# Side chains at the interface of a minibinder and a DUF5615 protein

Target, a DUF5615 domain-containing protein from the Terrabacteria group: MRFLLDESVEFRIATYLAQLGHDVRSIACDYSPGIKDHEVLALAQSEQRILITNDRDFGELIFRQALPHCGVILLRLPYPDLAPKLERLRVALERYSPDTGQFLVVTPRSIRVRRSHRH

Starting binder, a minibinder of 71 residues: HKTPNQRADERDTRIAERDHTELMRYKRRLARLQRAGASERAIRRAERKIAMLSRMIRGYFNAMRGRAAQQ

Predicted complex (target, then binder):
């Protein structure tokens, strides 16, 4: 899979995904400081990358403002250590449906798909 | 016992983490230089260092991805 990690995500998650054979880019490594959330989302869409983030504000951009995306994994994991974060991410990736553009919310107790409301 | 690919991935990860720490130091330095109105030479030097470190980290990620594809 192809991923973009925003600045909220620990660098060790990028190395983990790279070790699994994924094509990984990180905002922290590859882009200027101060890039805004809507710009991060636009980059993920333009490069056809699944966005991984700890920042709930991407839900607002996608579901209220209807900005396009190729998929999001929102990590809501208040663990102090990396190992349990990686285990939850591993489980989420097993459940992720490629090419569907799903918005996944990952917590210690659940992994759920967030969907748009129809009007 | 770890395979040669696992050892190479661990080495590349350690180096990538070191280079990432240095990259973040230079990003903070660049921000300070810009706020202070520093010379163009000082700003370009910091920018070149950031670009070099970014390329090195991408190289380690490419190597890890390539090893994973061989399995």
């Amino acid at each position: 899979m192809r991923f973009l990690l925003d600045e909220s995500v620990e660098f060790r998650i990028a190395t983990y995904l790279a070790q699994l054979g994924h094509d990984v880019r990180s905002i922290a490594c590859d882009y200027s400081p101060g890039i805004k959330d809507h710009e991060v989302l636009a980059l993920a869409q333009s490069e056809q990358r699944i966005l991984i983030t700890n920042d709930r504000d991407f839900g607002e951009l996608i579901f209220r403002q209807a900005l396009p995306h190729c998929g999001v994994i929102l990590l809501r994991l208040p663990y102090p250590d990396l190992a349990p974060k990686l285990e939850r991410l591993r489980v989420a990736l097993e459940r992720y449906s490629p090419d569907t553009g799903q918005f996944l919310v990952v917590t210690p107790r659940s992994i759920r798909v967030r969907r748009s409301h129809r009007h | 016992h770890k395979t040669p690919n696992q050892r190479a991935d661990e080495r590349d990860t350690r180096i990538a983490e070191r280079d990432h720490t240095e990259l973040m130091r230079y990003k903070r330095r660049l921000a300070r230089l810009q706020r202070a109105g520093a010379s163009e030479r000082a700003i370009r030097r910091a920018e070149r260092k950031i670009a070099m470190l970014s390329r090195m980290i991408r190289g380690y990620f490419n190597a890890m991805r390539g090893r994973a594809a061989q399995q």

The site on the target comprised a helix bearing Phe11, Arg12, Ala14, Thr15, Ala18 and Gln19, a loop and strand from Gly21 to Arg25, and a helical turn around Cys29 with the loop that follows it. The binder covered this surface with helices 1 and 2. All structures and outcomes here were computed by a model, and none has been tested experimentally.

Each mutant was made from the baseline, the best design up to that point, and compared with it. Edits were carried forward only where stated. Edited positions always belong to the binder.

## The target helix and its surroundings

The first mutant had valine in place of Asp9, a helix 1 residue that only grazed target Gln19. The predicted outcome for engagement of the target was essentially no change. Val9 rested against Gln19, while binder Met64 lost its contact with that residue, so one small contact may simply have replaced another.

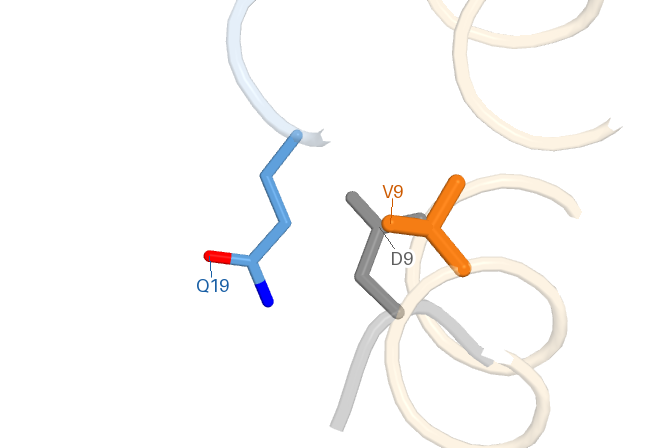
Valine (orange) in place of Asp9 (gray), with target Gln19 (blue). The close-ups each come from a single predicted structure, whose polar contacts are dashed; the description keeps to bonds found in a majority of the models.

The next mutant combined phenylalanine in place of Ser54 with tyrosine in place of Phe61, both on helix 2. Ser54 had hydrogen-bonded to the backbone of target Cys29, and Phe61 had lain against target Phe11, Ala14, Thr15 and Ala18. Predicted binding trailed that of the baseline by a wide margin. The model could not place the binder reliably, and this mutant alone could not show which enlargement was responsible.

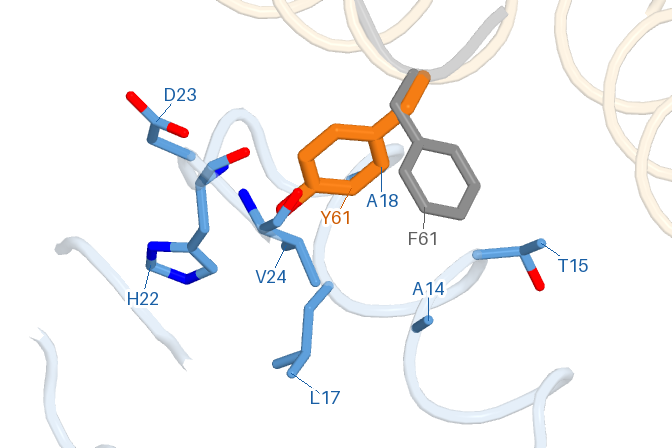
Tyrosine in place of Phe61, laid onto the baseline pose near target Ala14, Thr15, Ala18 and Val24.

Valine in place of Phe61 was paired with tyrosine in place of Met64. The two original residues had covered the target helix from Phe11 to Gln19, both touching Ala18. With these edits, the modelled hold on the target loosened greatly, and no dependable arrangement emerged. Valine may have been too short or tyrosine too bulky, but their effects were not separated.

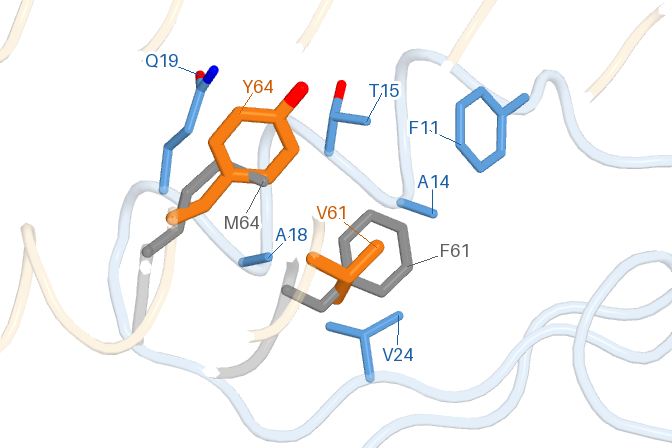
Valine in place of Phe61 and tyrosine in place of Met64, with target Phe11, Ala14, Thr15, Ala18 and Gln19.

Another mutant carried asparagine in place of Asp9, at the fringe of target Gln19, and glutamine in place of Ala16, which had touched target Phe11. The model suggested that affinity stayed about where it was. Asn9 met Gln19, and Gln16 kept the Phe11 contact while hydrogen-bonding to target Thr15. Binder Glu17 lost touch with Phe11, which may have offset the gains.

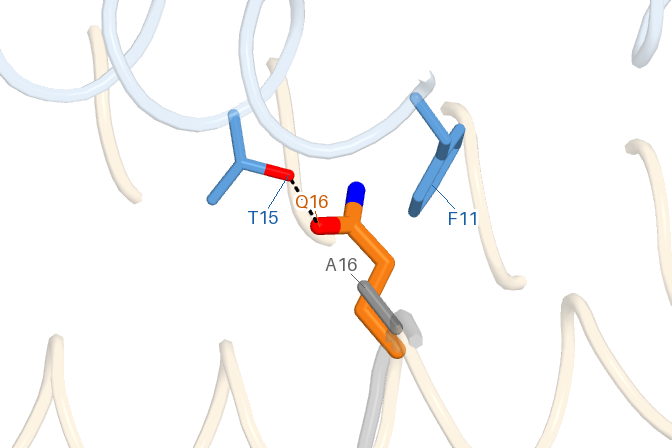
Glutamine in place of Ala16, with target Phe11 and Thr15.

Leucine in place of Glu17 came with alanine in place of Thr21. Glu17 had touched target Phe11 and formed a salt bridge with target Arg12, whereas Thr21 had no lasting partner. The computed interaction kept roughly the strength of the baseline. Leu17 touched both target residues, Ala21 stayed clear of the target, and binder Ala16 lost its Phe11 contact. Either the salt bridge contributed little or nonpolar contact made up for it.

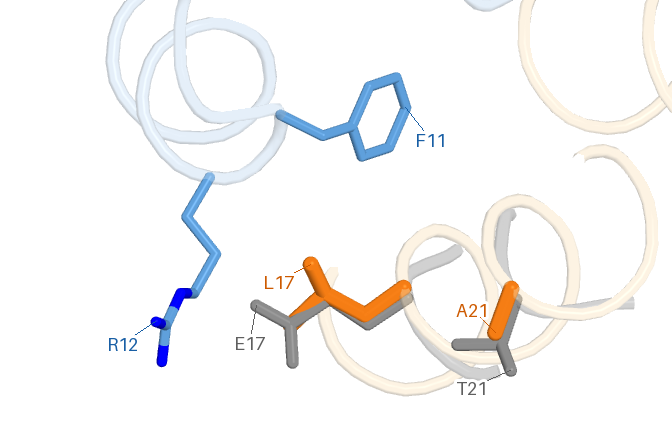
Leucine in place of Glu17 and alanine in place of Thr21, with target Phe11 and Arg12.

Tyrosine in place of Phe61, the ring lying on target Phe11, Ala14, Thr15 and Ala18, was then assessed alone. The mutant was predicted to underperform the baseline. Tyr61 lost the Thr15 contact and kept the others, and its hydroxyl probably suited this largely nonpolar patch poorly. The loss was smaller than when Phe54 accompanied it, suggesting that Phe54 had done harm of its own.

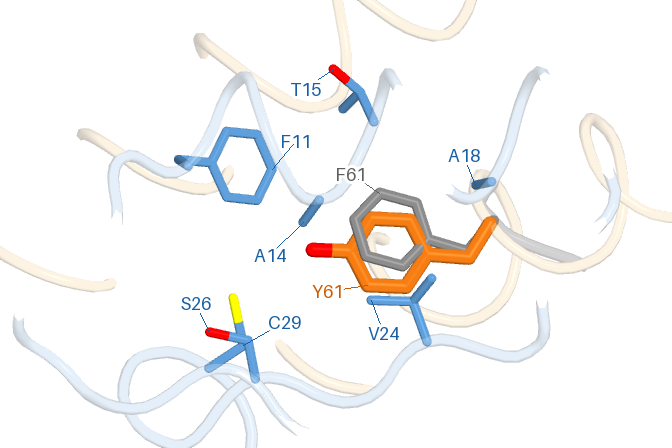
Tyrosine in place of Phe61, with target Phe11, Ala14, Thr15, Ala18 and Val24.

## The Cys29 turn and the Asp23 strand

Glutamine in place of Ser54 lengthened the side chain that had hydrogen-bonded to the backbone of target Cys29. The predicted outcome for engagement was little change. Gln54 kept that bond and also leaned against Cys29, while binder Arg58 came into contact with target Arg25. The position apparently had room for a longer neutral, polar group.

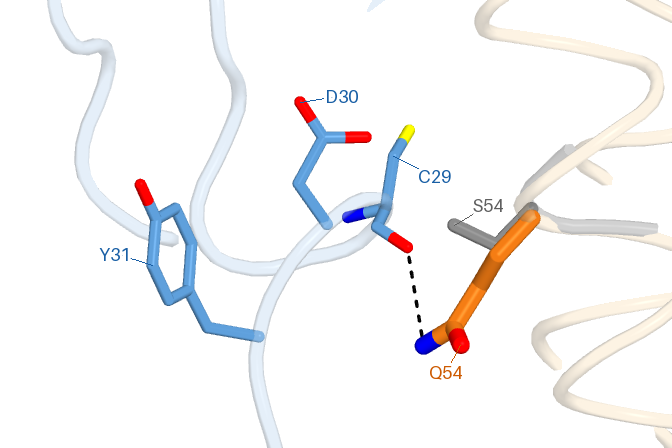
Glutamine in place of Ser54, with target Cys29, Asp30 and Tyr31.

Leucine in place of Lys27 was combined with proline in place of Arg58. Lys27 had hydrogen-bonded to the backbone of target Ala28. Arg58 had formed a salt bridge with target Asp30, close to the like charge of target Arg25. Predicted binding fell far behind that of the baseline, and the binder's placement became uncertain. Proline lacks the amide hydrogen that a helix needs and may have disrupted helix 2, although it was never tested alone.

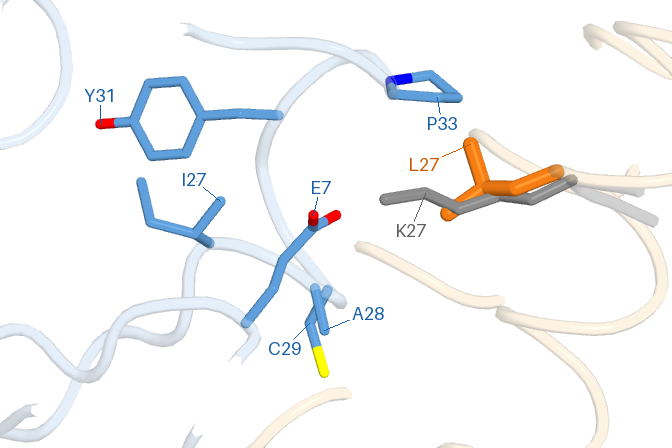
Leucine in place of Lys27, laid onto the baseline pose near target Glu7, Ala28 and Pro33.

Isoleucine in place of Lys27, the partner of target Ala28, came with serine in place of Arg65, which had lain along target Gly21, His22 and Asp23 and formed a salt bridge with Asp23. With both edits, the modelled hold was about unchanged. Ile27 touched target Pro33. Ser65 touched Gly21, and its backbone hydrogen-bonded to that of target Ala18. Neither positive charge appeared essential.

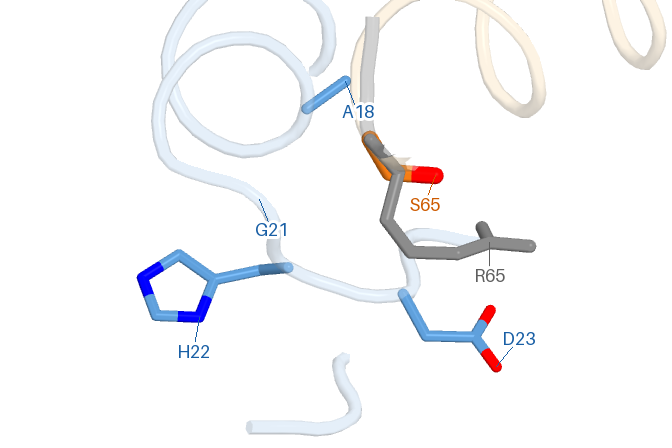
Serine in place of Arg65, with target Ala18, Gly21, His22 and Asp23.

Glutamine in place of Arg65 removed the charge that had paired with target Asp23. The model suggested that this left affinity much as before. Gln65 still lay along target Gly21, His22 and Asp23, and binder Arg58 gained a hydrogen bond to the backbone of target Val24. These contacts may have compensated for the salt bridge.

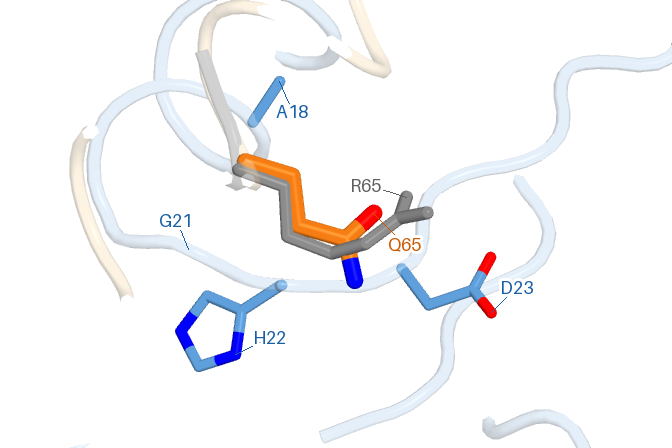
Glutamine in place of Arg65, with target Ala18, Gly21, His22 and Asp23.

The following mutant united glutamine in place of Ser54 with glutamine in place of Arg65, replacing the partners of the target's Cys29 backbone and Asp23 side chain. The computed interaction gained strength, and this mutant became the baseline, with both glutamines carried forward. Gln54 touched Cys29 and hydrogen-bonded to the backbone of target Tyr31. Gln65 touched target Ala18 and His22 and bonded to the His22 backbone. Binder Lys27 gained a salt bridge with target Glu7 and contact with target Pro33, while binder Arg58 bonded to the backbone of target Val24. Since neither edit had helped clearly alone, small adjustments at both sites probably combined to seat helix 2 better.

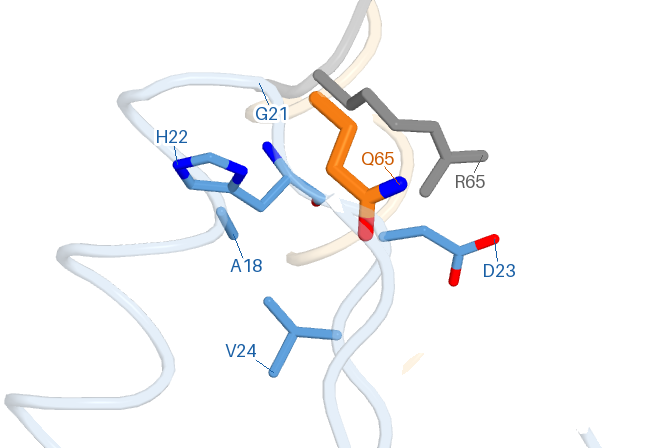
Glutamine in place of Arg65 in the double mutant, with target Ala18, His22, Asp23 and Val24.

Arginine in place of Gln54, now the partner of target Cys29 and Tyr31, was assessed next. The mutant was predicted to underperform the baseline severely. Arg54 hydrogen-bonded to the backbones of both residues, but binder Asp9, Lys27 and Arg58 lost their respective contacts with target Gln19, Pro33 and Val24. The longer, charged side chain may have satisfied its neighbors at the expense of the overall fit.

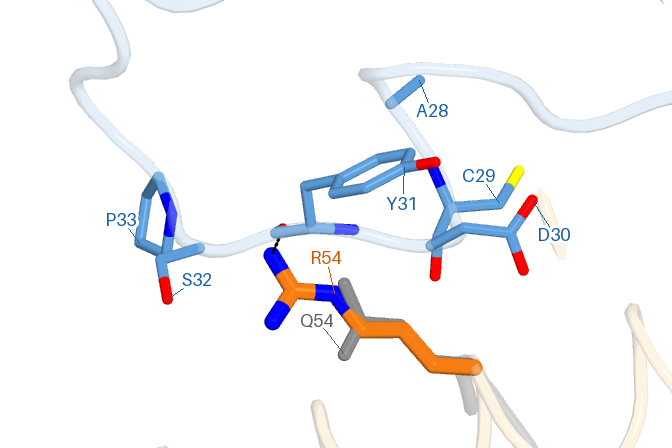
Arginine in place of Gln54, with target Ala28 through Pro33.

## The surface around Arg12

Phenylalanine in place of Glu17 replaced the residue that had touched target Phe11 and paired with target Arg12. The predicted outcome for engagement was no appreciable change. Phe17 touched Phe11 but no longer met Arg12. As with leucine here, the result implied that the salt bridge was dispensable and that a nonpolar side chain offered no net advantage.

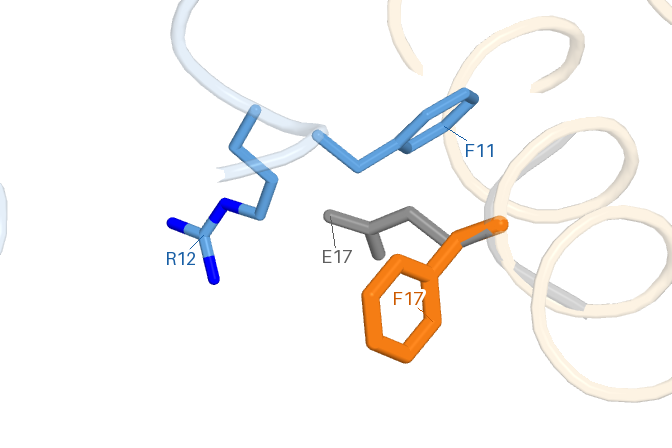
Phenylalanine in place of Glu17, with target Phe11 and Arg12.

Glutamate in place of Thr13 altered a residue that had touched target Arg12 and Thr15 and hydrogen-bonded to target Gln19. Predicted binding resembled that of the baseline. Glu13 traded the Gln19 bond for one to Thr15 and formed a salt bridge with Arg12. Water competes for such polar groups, which may explain why the trade yielded so little.

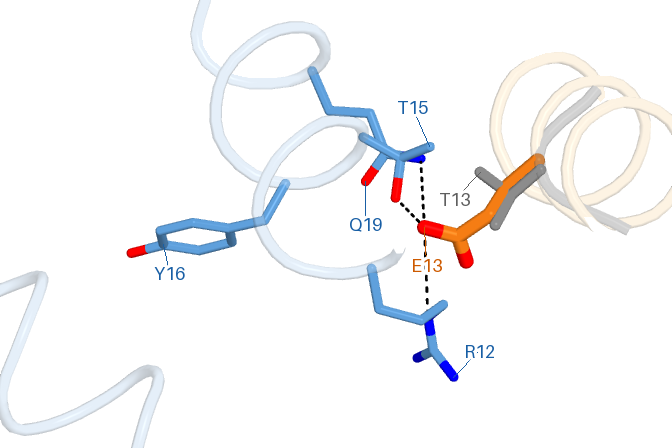
Glutamate in place of Thr13, with target Arg12, Thr15, Tyr16 and Gln19.

## The face of helix 2

Phenylalanine in place of Ile57 enlarged a side chain that had rested against target Phe11 and Cys29. With this edit, the modelled hold loosened sharply. Phe57 touched the same residues, and binder Lys27 and Phe61 even gained contacts, so the contacts did not explain the loss. The rigid ring may have fitted the space less well.

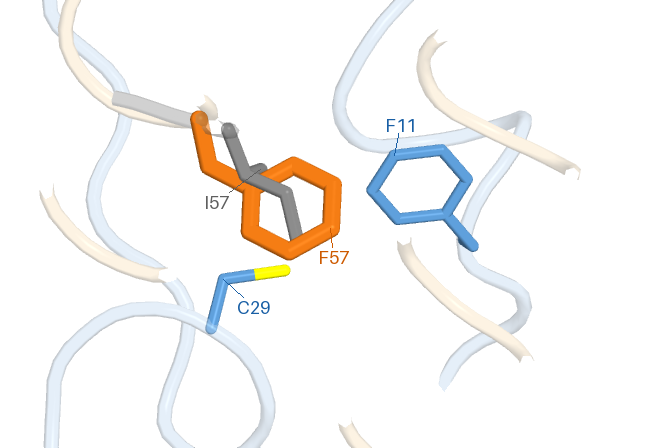
Phenylalanine in place of Ile57, with target Phe11 and Cys29.

Tryptophan in place of Gln54 put an indole where glutamine had met target Cys29 and the Tyr31 backbone. The model suggested that this left affinity far lower than before, and it found no trustworthy position for the binder. A large ring probably could not be accommodated so near the target backbone, in keeping with the mutant that contained Phe54.

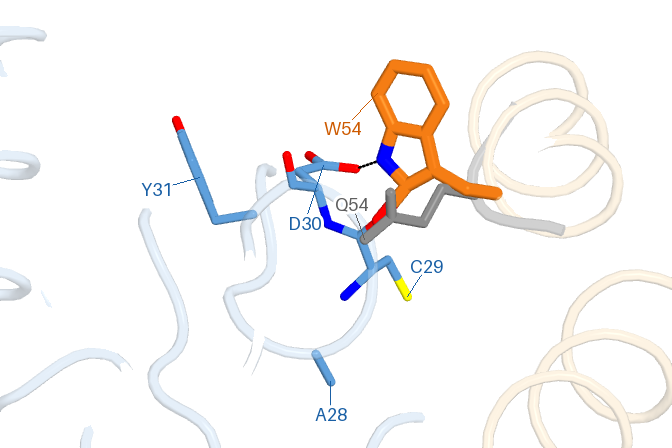
Tryptophan in place of Gln54, with target Ala28, Cys29, Asp30 and Tyr31.

Leucine in place of Phe61 removed a ring that, in this baseline, had touched target Phe11, Ala14, Thr15 and Val24. The computed interaction gained strength over the baseline, and the edit was kept. Leu61 touched only Ala14 and Thr15, while the backbone of binder Gln65 gained a hydrogen bond to that of target Ala18. A nonpolar side chain smaller than an aromatic one, yet longer than valine, may have let helix 2 settle more comfortably.

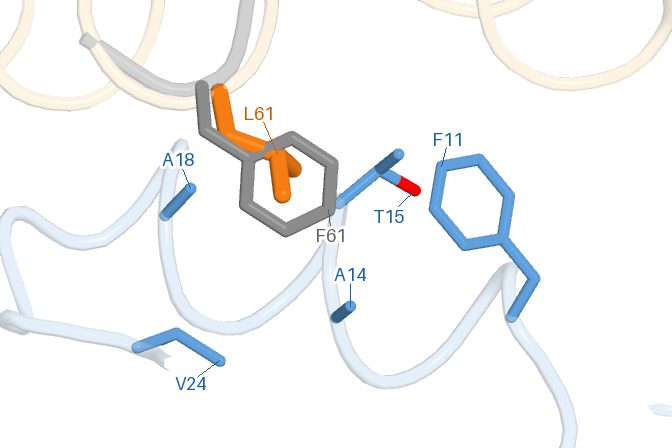
Leucine in place of Phe61, with target Phe11, Ala14, Thr15, Ala18 and Val24.

## The whole interface

The best design of the series had glutamine in place of Ser54, leucine in place of Phe61 and glutamine in place of Arg65. It was predicted to bind far better than the starting design, and its interface was modelled with confidence.

Final binder: HKTPNQRADERDTRIAERDHTELMRYKRRLARLQRAGASERAIRRAERKIAMLQRMIRGYLNAMQGRAAQQ

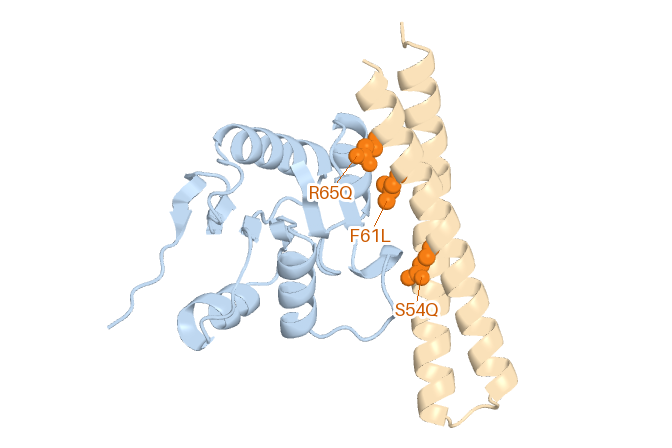
The final complex, with the target pale blue, the binder pale orange and the side chains that differ from the start as orange spheres.

The predictions favored a binder that met this target with medium-sized aliphatic side chains on helix 2: Ile57 against target Phe11 and Cys29, and Leu61 against target Ala14 and Thr15. On either side they favored neutral, polar glutamines at binder positions 54 and 65, which lay along the target backbone and helped clearly only as a pair. Binder Arg58, bonded to target Asp30 and the Val24 backbone, and binder Met64, lying on the target helix, completed this face, though neither was edited alone.

Helix 1 was more permissive. Binder positions 9, 13, 16, 17 and 27 accepted other side chains, some within double mutants, without clear predicted gain or loss. Binder His20 and Leu23, against target Phe11 and Cys29 respectively, went untested.

The predictions disfavored arginine or an aromatic ring at binder position 54, phenylalanine at 57, tyrosine at 61 and, probably, proline within helix 2. They rewarded a suitable size and shape along that helix more than extra salt bridges or a longer list of contacts.